Mutations in a nanobody designed against a DUF6150 family protein

Target, a DUF6150 family protein from Alteromonadaceae, possibly a single domain of it: MRVFQTFNQGEAHYIAYITQDVSQADLCVYITKNQGLAYGENRWFITNNKTQTDKTLFFGSRGSAQLVVCFVNSPALAGWQRNHPLQGKLCRF

Starting binder, a 112-residue nanobody (VHH): EVQLVESGGGLVQAGGSLRLSCVASGINVRDHQLAWYRQPPGNERDWVATIFDDIILYADSVKGRFTVSRDNAKNTLYLQMNSLEPEDTATYYCWDINNKIWGQGTLVTVSS

In silico complex, binder last:
Amino acid sequence: MRVFQTFNQGEAHYIAYITQDVSQADLCVYITKNQGLAYGENRWFITNNKTQTDKTLFFGSRGSAQLVVCFVNSPALAGWQRNHPLQGKLCRF
Amino acid sequence: EVQLVESGGGLVQAGGSLRLSCVASGINVRDHQLAWYRQPPGNERDWVATIFDDIILYADSVKGRFTVSRDNAKNTLYLQMNSLEPEDTATYYCWDINNKIWGQGTLVTVSS
């Protein structure tokens, strides 16, 4: 999915907390530089163009977050780590 | 062997500025997804920023005050910290997502 980072929490579709610890993550995310490879919920293309964005995220505190995300360096490592209310609902691809 | 070495930490007054460096060896910083994290005293490590190619993501708490950059010729990642506040007091770590390796950290203390 194409992701735009917002710094206005009221405009965000979701609030995410970023961790380095896979054991704490709800979702492991692979960031791709190729928009054509940004399939589904766990492969993100980061865009600076708000009007060409699938989802807008606010990267906030753990206490406010709806989703804990760990970035990974391979699509094979990307995916949901546990059952989560947002699973299957995060993107429109 | 992959190593990350942070430097540039120190004592600074609130409102001041500081530039941190993370010198890498055994990798090219151009080709890796790198991040800054910080650990306030007595707390867990908190995400500060991630850089991958031309993409930089910032934690909301540092947006507009901190800037990540890199120098590929010096194989170094930088964190420019401006408008420092006492809550920015922490040990700052560089992290390589590709190898899952931390540096040793550099302490930043912001006095009021």

The site consists mainly of target strand residues, including Q5, Y17, I18, I31, I46, F58, F59 and F71, along with loop residues F7, Q20, K33, V72 and N73. The nanobody meets it with CDR2, CDR3 and much of one framework face. Framework W47 lies against target I18 and F59, while Y37, W95 and W102 gather around target Q20. Numbering runs sequentially along each chain and follows no antibody scheme.

All structures are predicted, and each outcome is inferred from a computed score for the interface, not from measurement. Every variant is made from, and compared with, the current lead, initially the starting design. All mutations are in the binder.

1. I55T/N98L. In CDR2, I55 rests against target I46, and in CDR3, N98 grazes target N73. The variant is inferior by the score and is set aside. T55 still reaches I46, and L98 sits more closely against N73. Threonine offers an isoleucine less nonpolar surface and leucine cannot hydrogen bond to an amide, so either could be responsible.

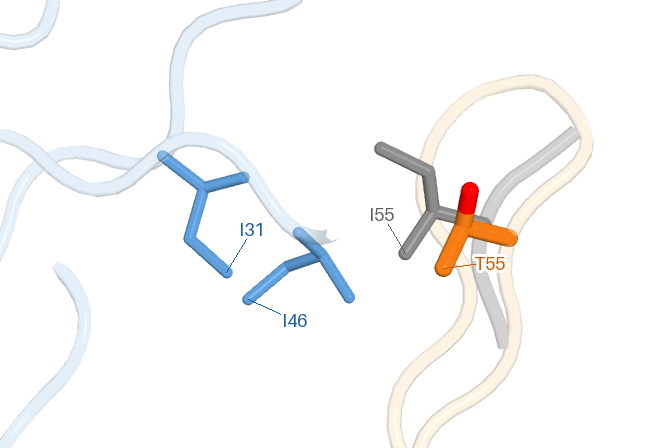
I55T beside target I31 and I46, with the old side chain in gray, the new one in orange and target residues in blue. Dashes in these pictures mark polar contacts in a single prediction; some don't hold up in repeat predictions, and the text doesn't count them.

2. I97F/N98Q. CDR3 residue I97 contacts target F71 and V72, while N98 lies at the fringe of target N73. A much weaker binder is expected. F97 keeps F71 but loses V72, and Q98 leans on N73. The rigid ring may fit this strand end poorly, although the longer amide could also contribute.

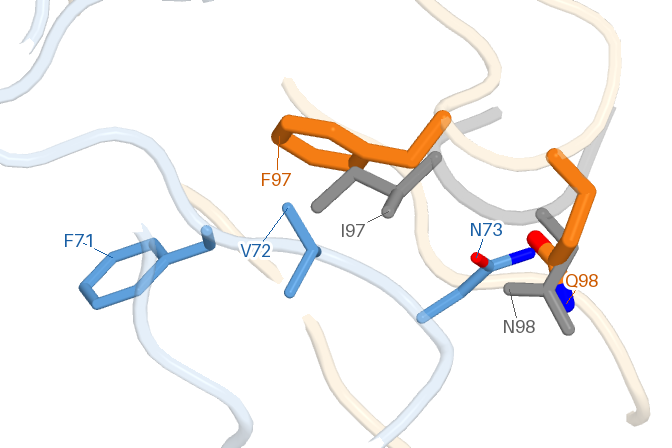
I97F/N98Q with target F71, V72 and N73.

3. F52Q/N98S. F52 in CDR2 covers target I31 and K33, and N98 has only its light contact with target N73. By the score, the variant is far inferior. It cannot be placed reliably on the target, so its contacts are unknown. Removing a ring that suits both isoleucine and the hydrocarbon stem of lysine is a plausible cause.

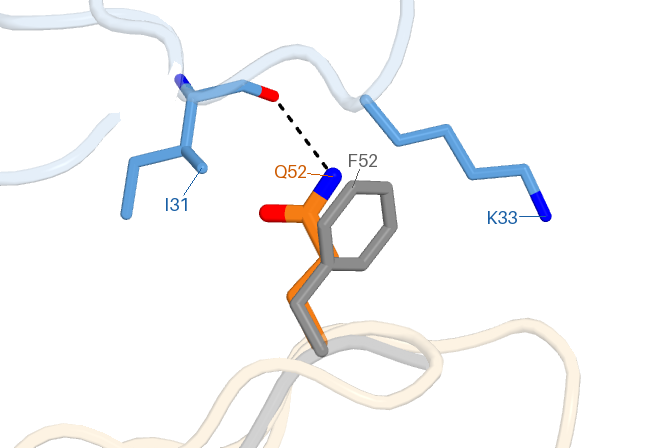
F52Q with target I31 and K33.

4. T50L/L57S. Both positions are in CDR2, where T50 skims target F71 and L57 sits among target Q5, I46, F59 and F71. The pair is expected to bind much more weakly, and the prediction settles on no dependable arrangement. A small polar serine would leave this largely hydrophobic patch unfilled, and leucine at 50 might crowd it.

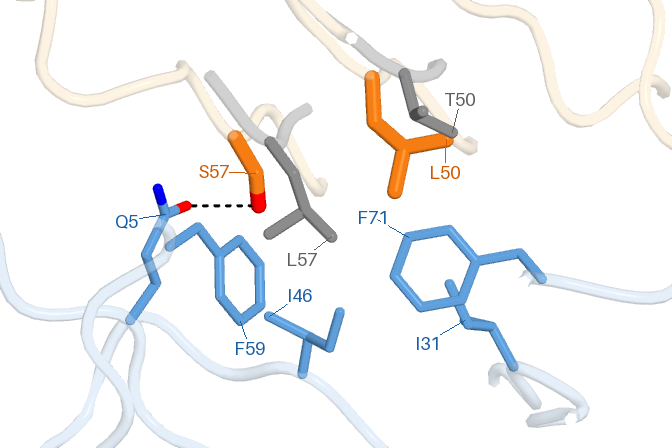
T50L/L57S with target Q5, I31, I46, F59 and F71.

5. F52Y/I97A. One mutation adds a hydroxyl to the ring over target I31 and K33, and the other trims the side chain touching target F71 and V72. The result is far inferior by the score, with an uncertain placement. Alanine probably gives up nonpolar contact without adding polar bonding, but the hydroxyl may also be unwelcome.

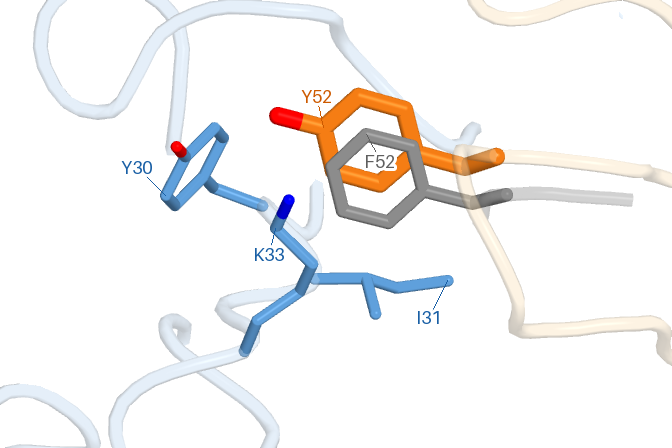
F52Y with target Y30, I31 and K33.

6. I97F/N98D. Phenylalanine again replaces the isoleucine on target F71 and V72, now with an acid replacing the amide near target N73. This variant is expected to be a far weaker binder, and no trustworthy complex emerges. Both F97 variants fare badly, which casts suspicion on the ring, though both also give up N98.

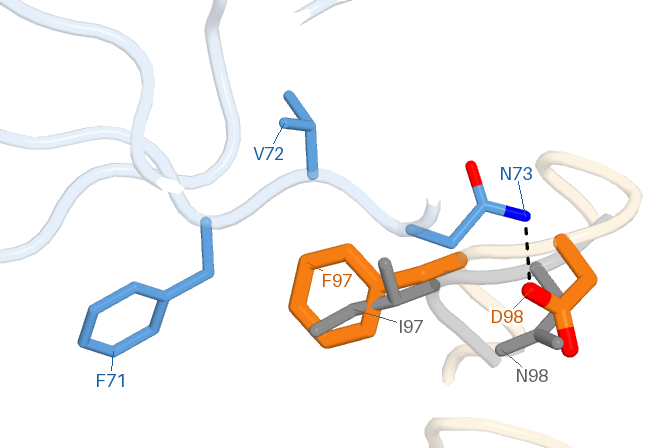
I97F/N98D with target F71, V72 and N73.

7. L57I/I97V. These conservative mutations alter the leucine among target Q5, I46, F59 and F71 and the isoleucine on target F71 and V72. The variant is inferior by the score, so the starting design remains the current lead. I57 no longer reaches I46, and V97 retains only V72. Earlier branching at 57 and a shorter chain at 97 probably loosen the fit.

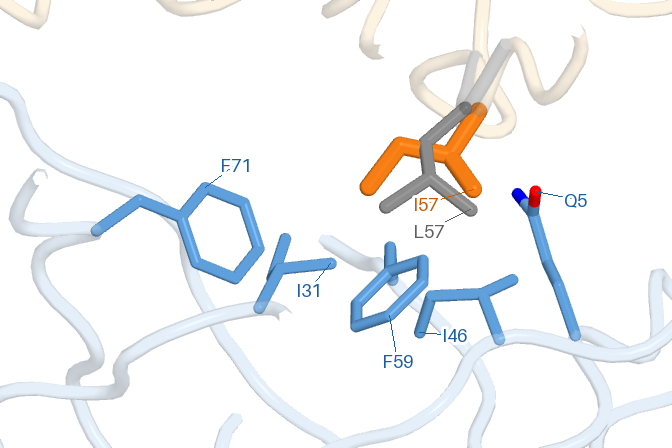
L57I with target Q5, I31, I46, F59 and F71.

8. I56L/K100R. I56 in CDR2 brushes target Q5, and K100 in CDR3 has no consistent partner. The variant is expected to be a stronger binder and becomes the current lead, carrying both mutations forward. L56 remains peripheral, whereas R100 hydrogen bonds to the backbone of target Q20. Arginine's reach and multiple donors suit a backbone carbonyl, making this bond the likelier explanation, although neither mutation is tested alone.

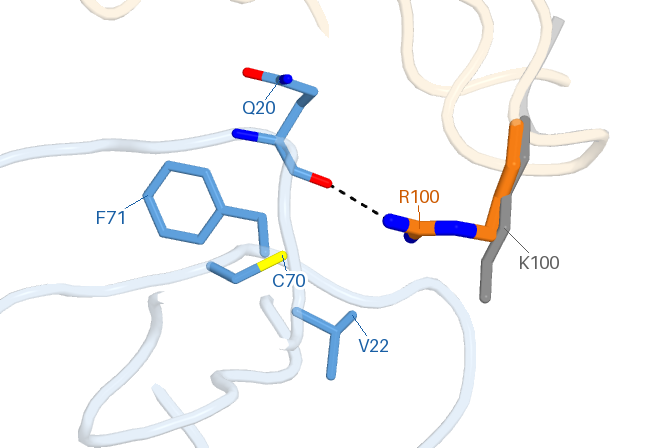
K100R with target Q20, V22, C70 and F71.

9. D53Y/Y58T. In the current lead's CDR2, D53 contacts target K33, while Y58 touches target F7 and bonds through its own backbone to target Q5. By the score, this variant is inferior. Y53 stays against K33 and T58 preserves the backbone bond, but the F7 contact disappears. Losing either that aromatic pairing or the negative charge beside a lysine could account for the decline.

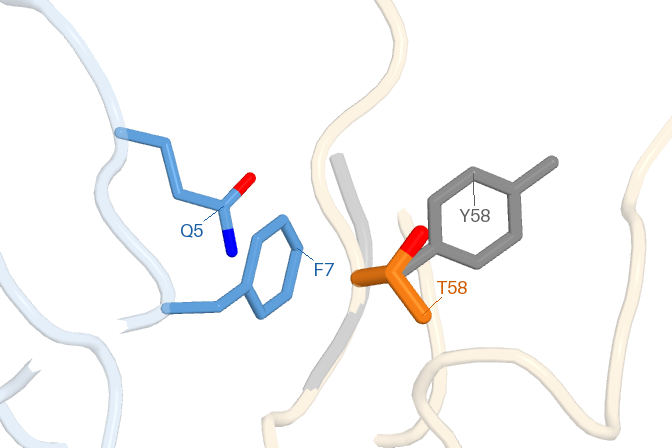
Y58T with target Q5 and F7.

10. T50N/Y58V. T50 makes no lasting contact in the current lead, and Y58 engages target Q5 and F7. Much weaker binding is expected, and the binder's position is unresolved. Valine, like threonine, probably falls short of F7. Asparagine may also disturb the base of CDR2, but contacts cannot establish this.

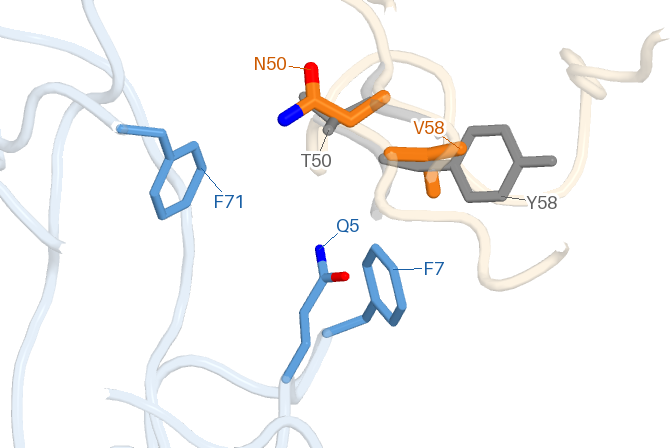
T50N/Y58V, laid onto the earlier design's pose, with target Q5, F7 and F71.

11. T50A/L56F. T50 has no regular partner, and L56 only just meets target Q5. The variant proves inferior by the score. Neither new side chain engages the target consistently, although binder F52 gains contact with target F71 and binder N98 with target N73. The contacts do not explain the outcome.

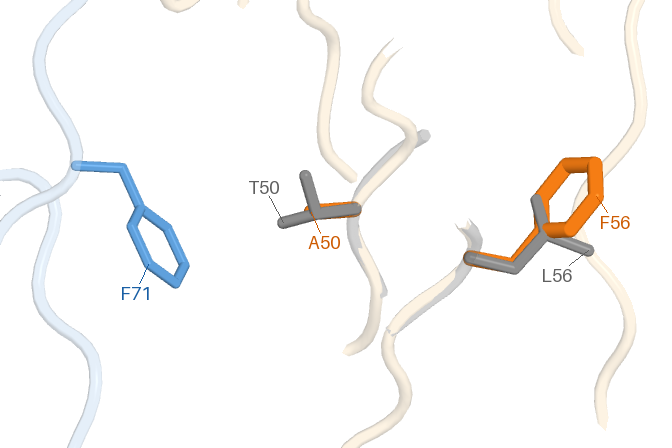
T50A/L56F with target F71.

12. L57V/R100K. L57 in the current lead lies against target Q5, F59 and F71, and R100 bonds to the backbone of target Q20. The variant is expected to bind far more weakly and has no reliable docking position. Because the starting design docks with K100, the shortened side chain at 57 is the stronger suspect, in keeping with the serine and isoleucine variants.

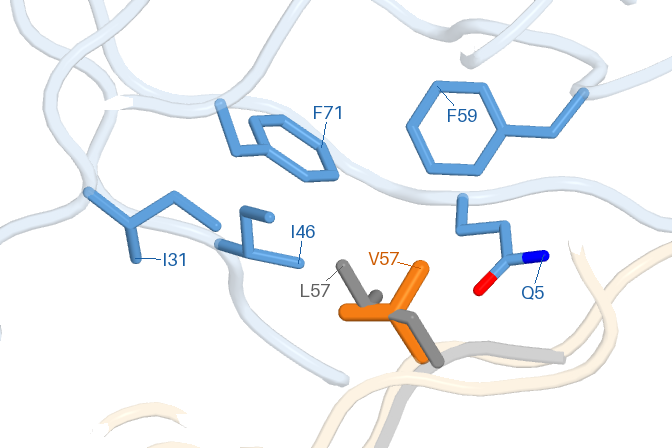
L57V with target Q5, I31, I46, F59 and F71.

13. Q33W/N98D. Binder Q33, in CDR1, lightly contacts target I31 and F71, as N98 does target N73. The score marks this variant as far inferior. W33 rests on I31 and the backbone of D98 bonds to N73, but binder I97 loses both F71 and V72. The bulky indole may push CDR3 away, though an effect of the new charge is not excluded.

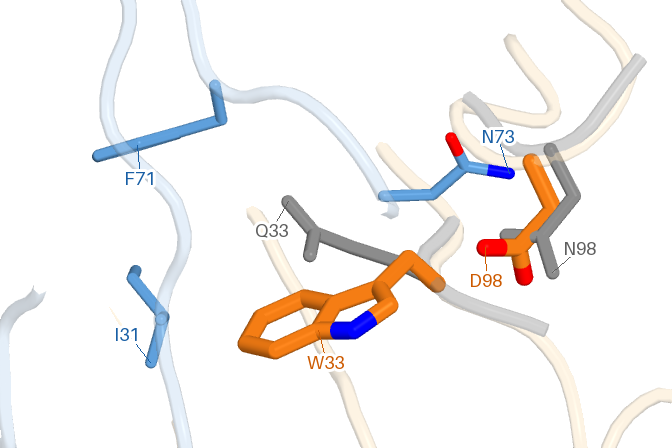
Q33W/N98D with target I31, F71 and N73.

14. Q33M/I97N. Binder Q33 is at the margin of target I31 and F71, and I97 lies against target F71 and V72. The variant is superior by the score, and both mutations pass into the new current lead. M33 settles against I31 and F71. N97 hydrogen bonds to the F71 backbone and to target N73, which binder N98 now also contacts and bonds with. Flexible methionine appears to fill the nonpolar patch while the amides satisfy its polar border, but their shares cannot be separated.

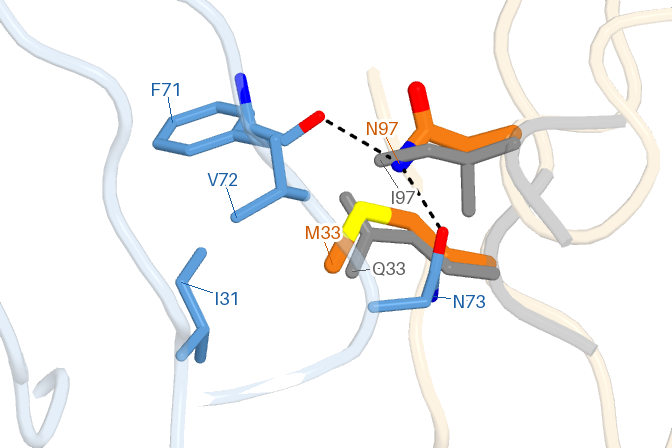
Q33M/I97N with target I31, F71, V72 and N73.

15. N97D/N98G. N97 bonds to target N73 and the F71 backbone, and N98 holds N73 through both side chain and backbone. A weaker binder is expected, and the current lead stands. D97 bonds only to the N73 backbone, while G98 retains just its own backbone bond to N73. Aspartate lacks asparagine's side-chain donor and glycine has no side chain, which probably thins the network.

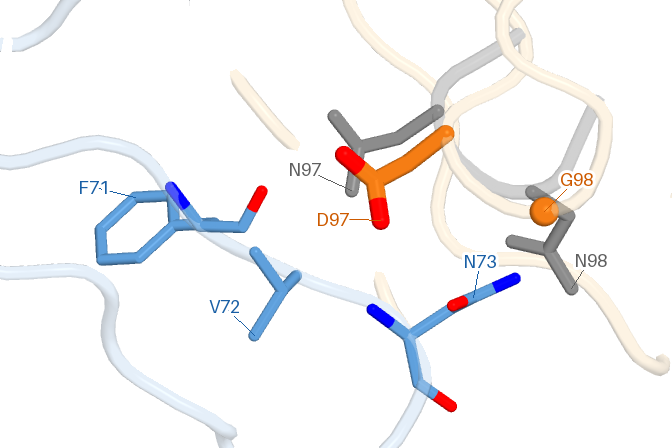
N97D/N98G with target F71, V72 and N73.

16. F52Y/N97R. F52 covers target I31 and K33, and N97 bonds to target F71 and N73. The variant is inferior by the score. Y52 only grazes target Y30, I31 and N73, while R97 touches N73 and bonds to the target Q20 backbone. Binder M33 gains target V72 and N73, and binder E44 forms a salt bridge with target R62. However, binder D53 loses its salt bridge and contact with target K33, and binder I55 leaves target I46. The nanobody seems to shift at the expense of CDR2.

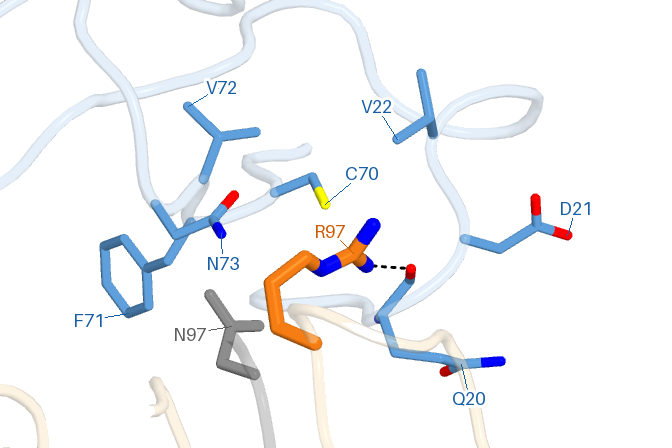
N97R with target Q20, D21, V22, C70, F71, V72 and N73.

The best design overall is variant 14, which carries Q33M/I56L/I97N/K100R. It is far superior to the starting design by the score, and its interface is predicted with confidence.

Final sequence: EVQLVESGGGLVQAGGSLRLSCVASGINVRDHMLAWYRQPPGNERDWVATIFDDILLYADSVKGRFTVSRDNAKNTLYLQMNSLEPEDTATYYCWDNNNRIWGQGTLVTVSS

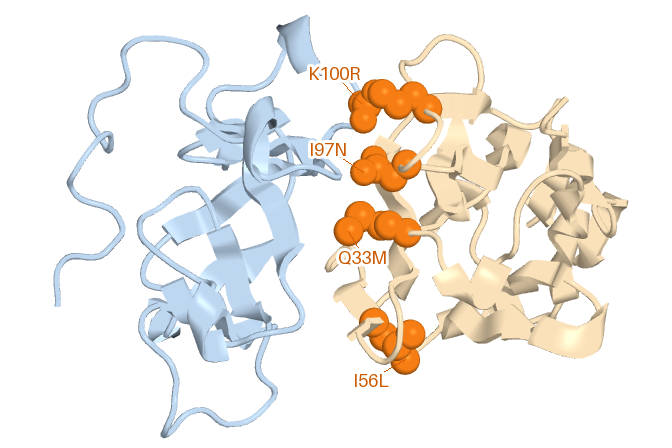
The final complex, with the target in pale blue, the binder in pale orange and side chains that differ from the start as orange spheres.

Against this target, the predictions favor a closely fitted hydrophobic center with polar bonds around it. The center takes leucine at binder 57 against target F59 and F71, phenylalanine at 52 over I31 and K33, isoleucine at 55 beside I46, and flexible methionine at 33 against I31 and F71. Around it, they favor an acid at binder 53 for target K33, an aromatic ring at 58 for F7, asparagines at 97 and 98 for N73 and the F71 backbone, and arginine at 100 for the Q20 backbone.

Several unvaried binder residues also carry the modelled interface. Y37, W95 and W102 surround target Q20, W47 covers I18 and F59, D46 bonds to Y17, D60 pairs backbones with F59, and K63 meets F7.

The predictions disfavor smaller or β-branched residues at binder 57 and 58, large rings at 33 and 97, glutamine or tyrosine at 52, and replacing T50 or N98. Since every variant carries two mutations, these preferences for single positions remain inferences.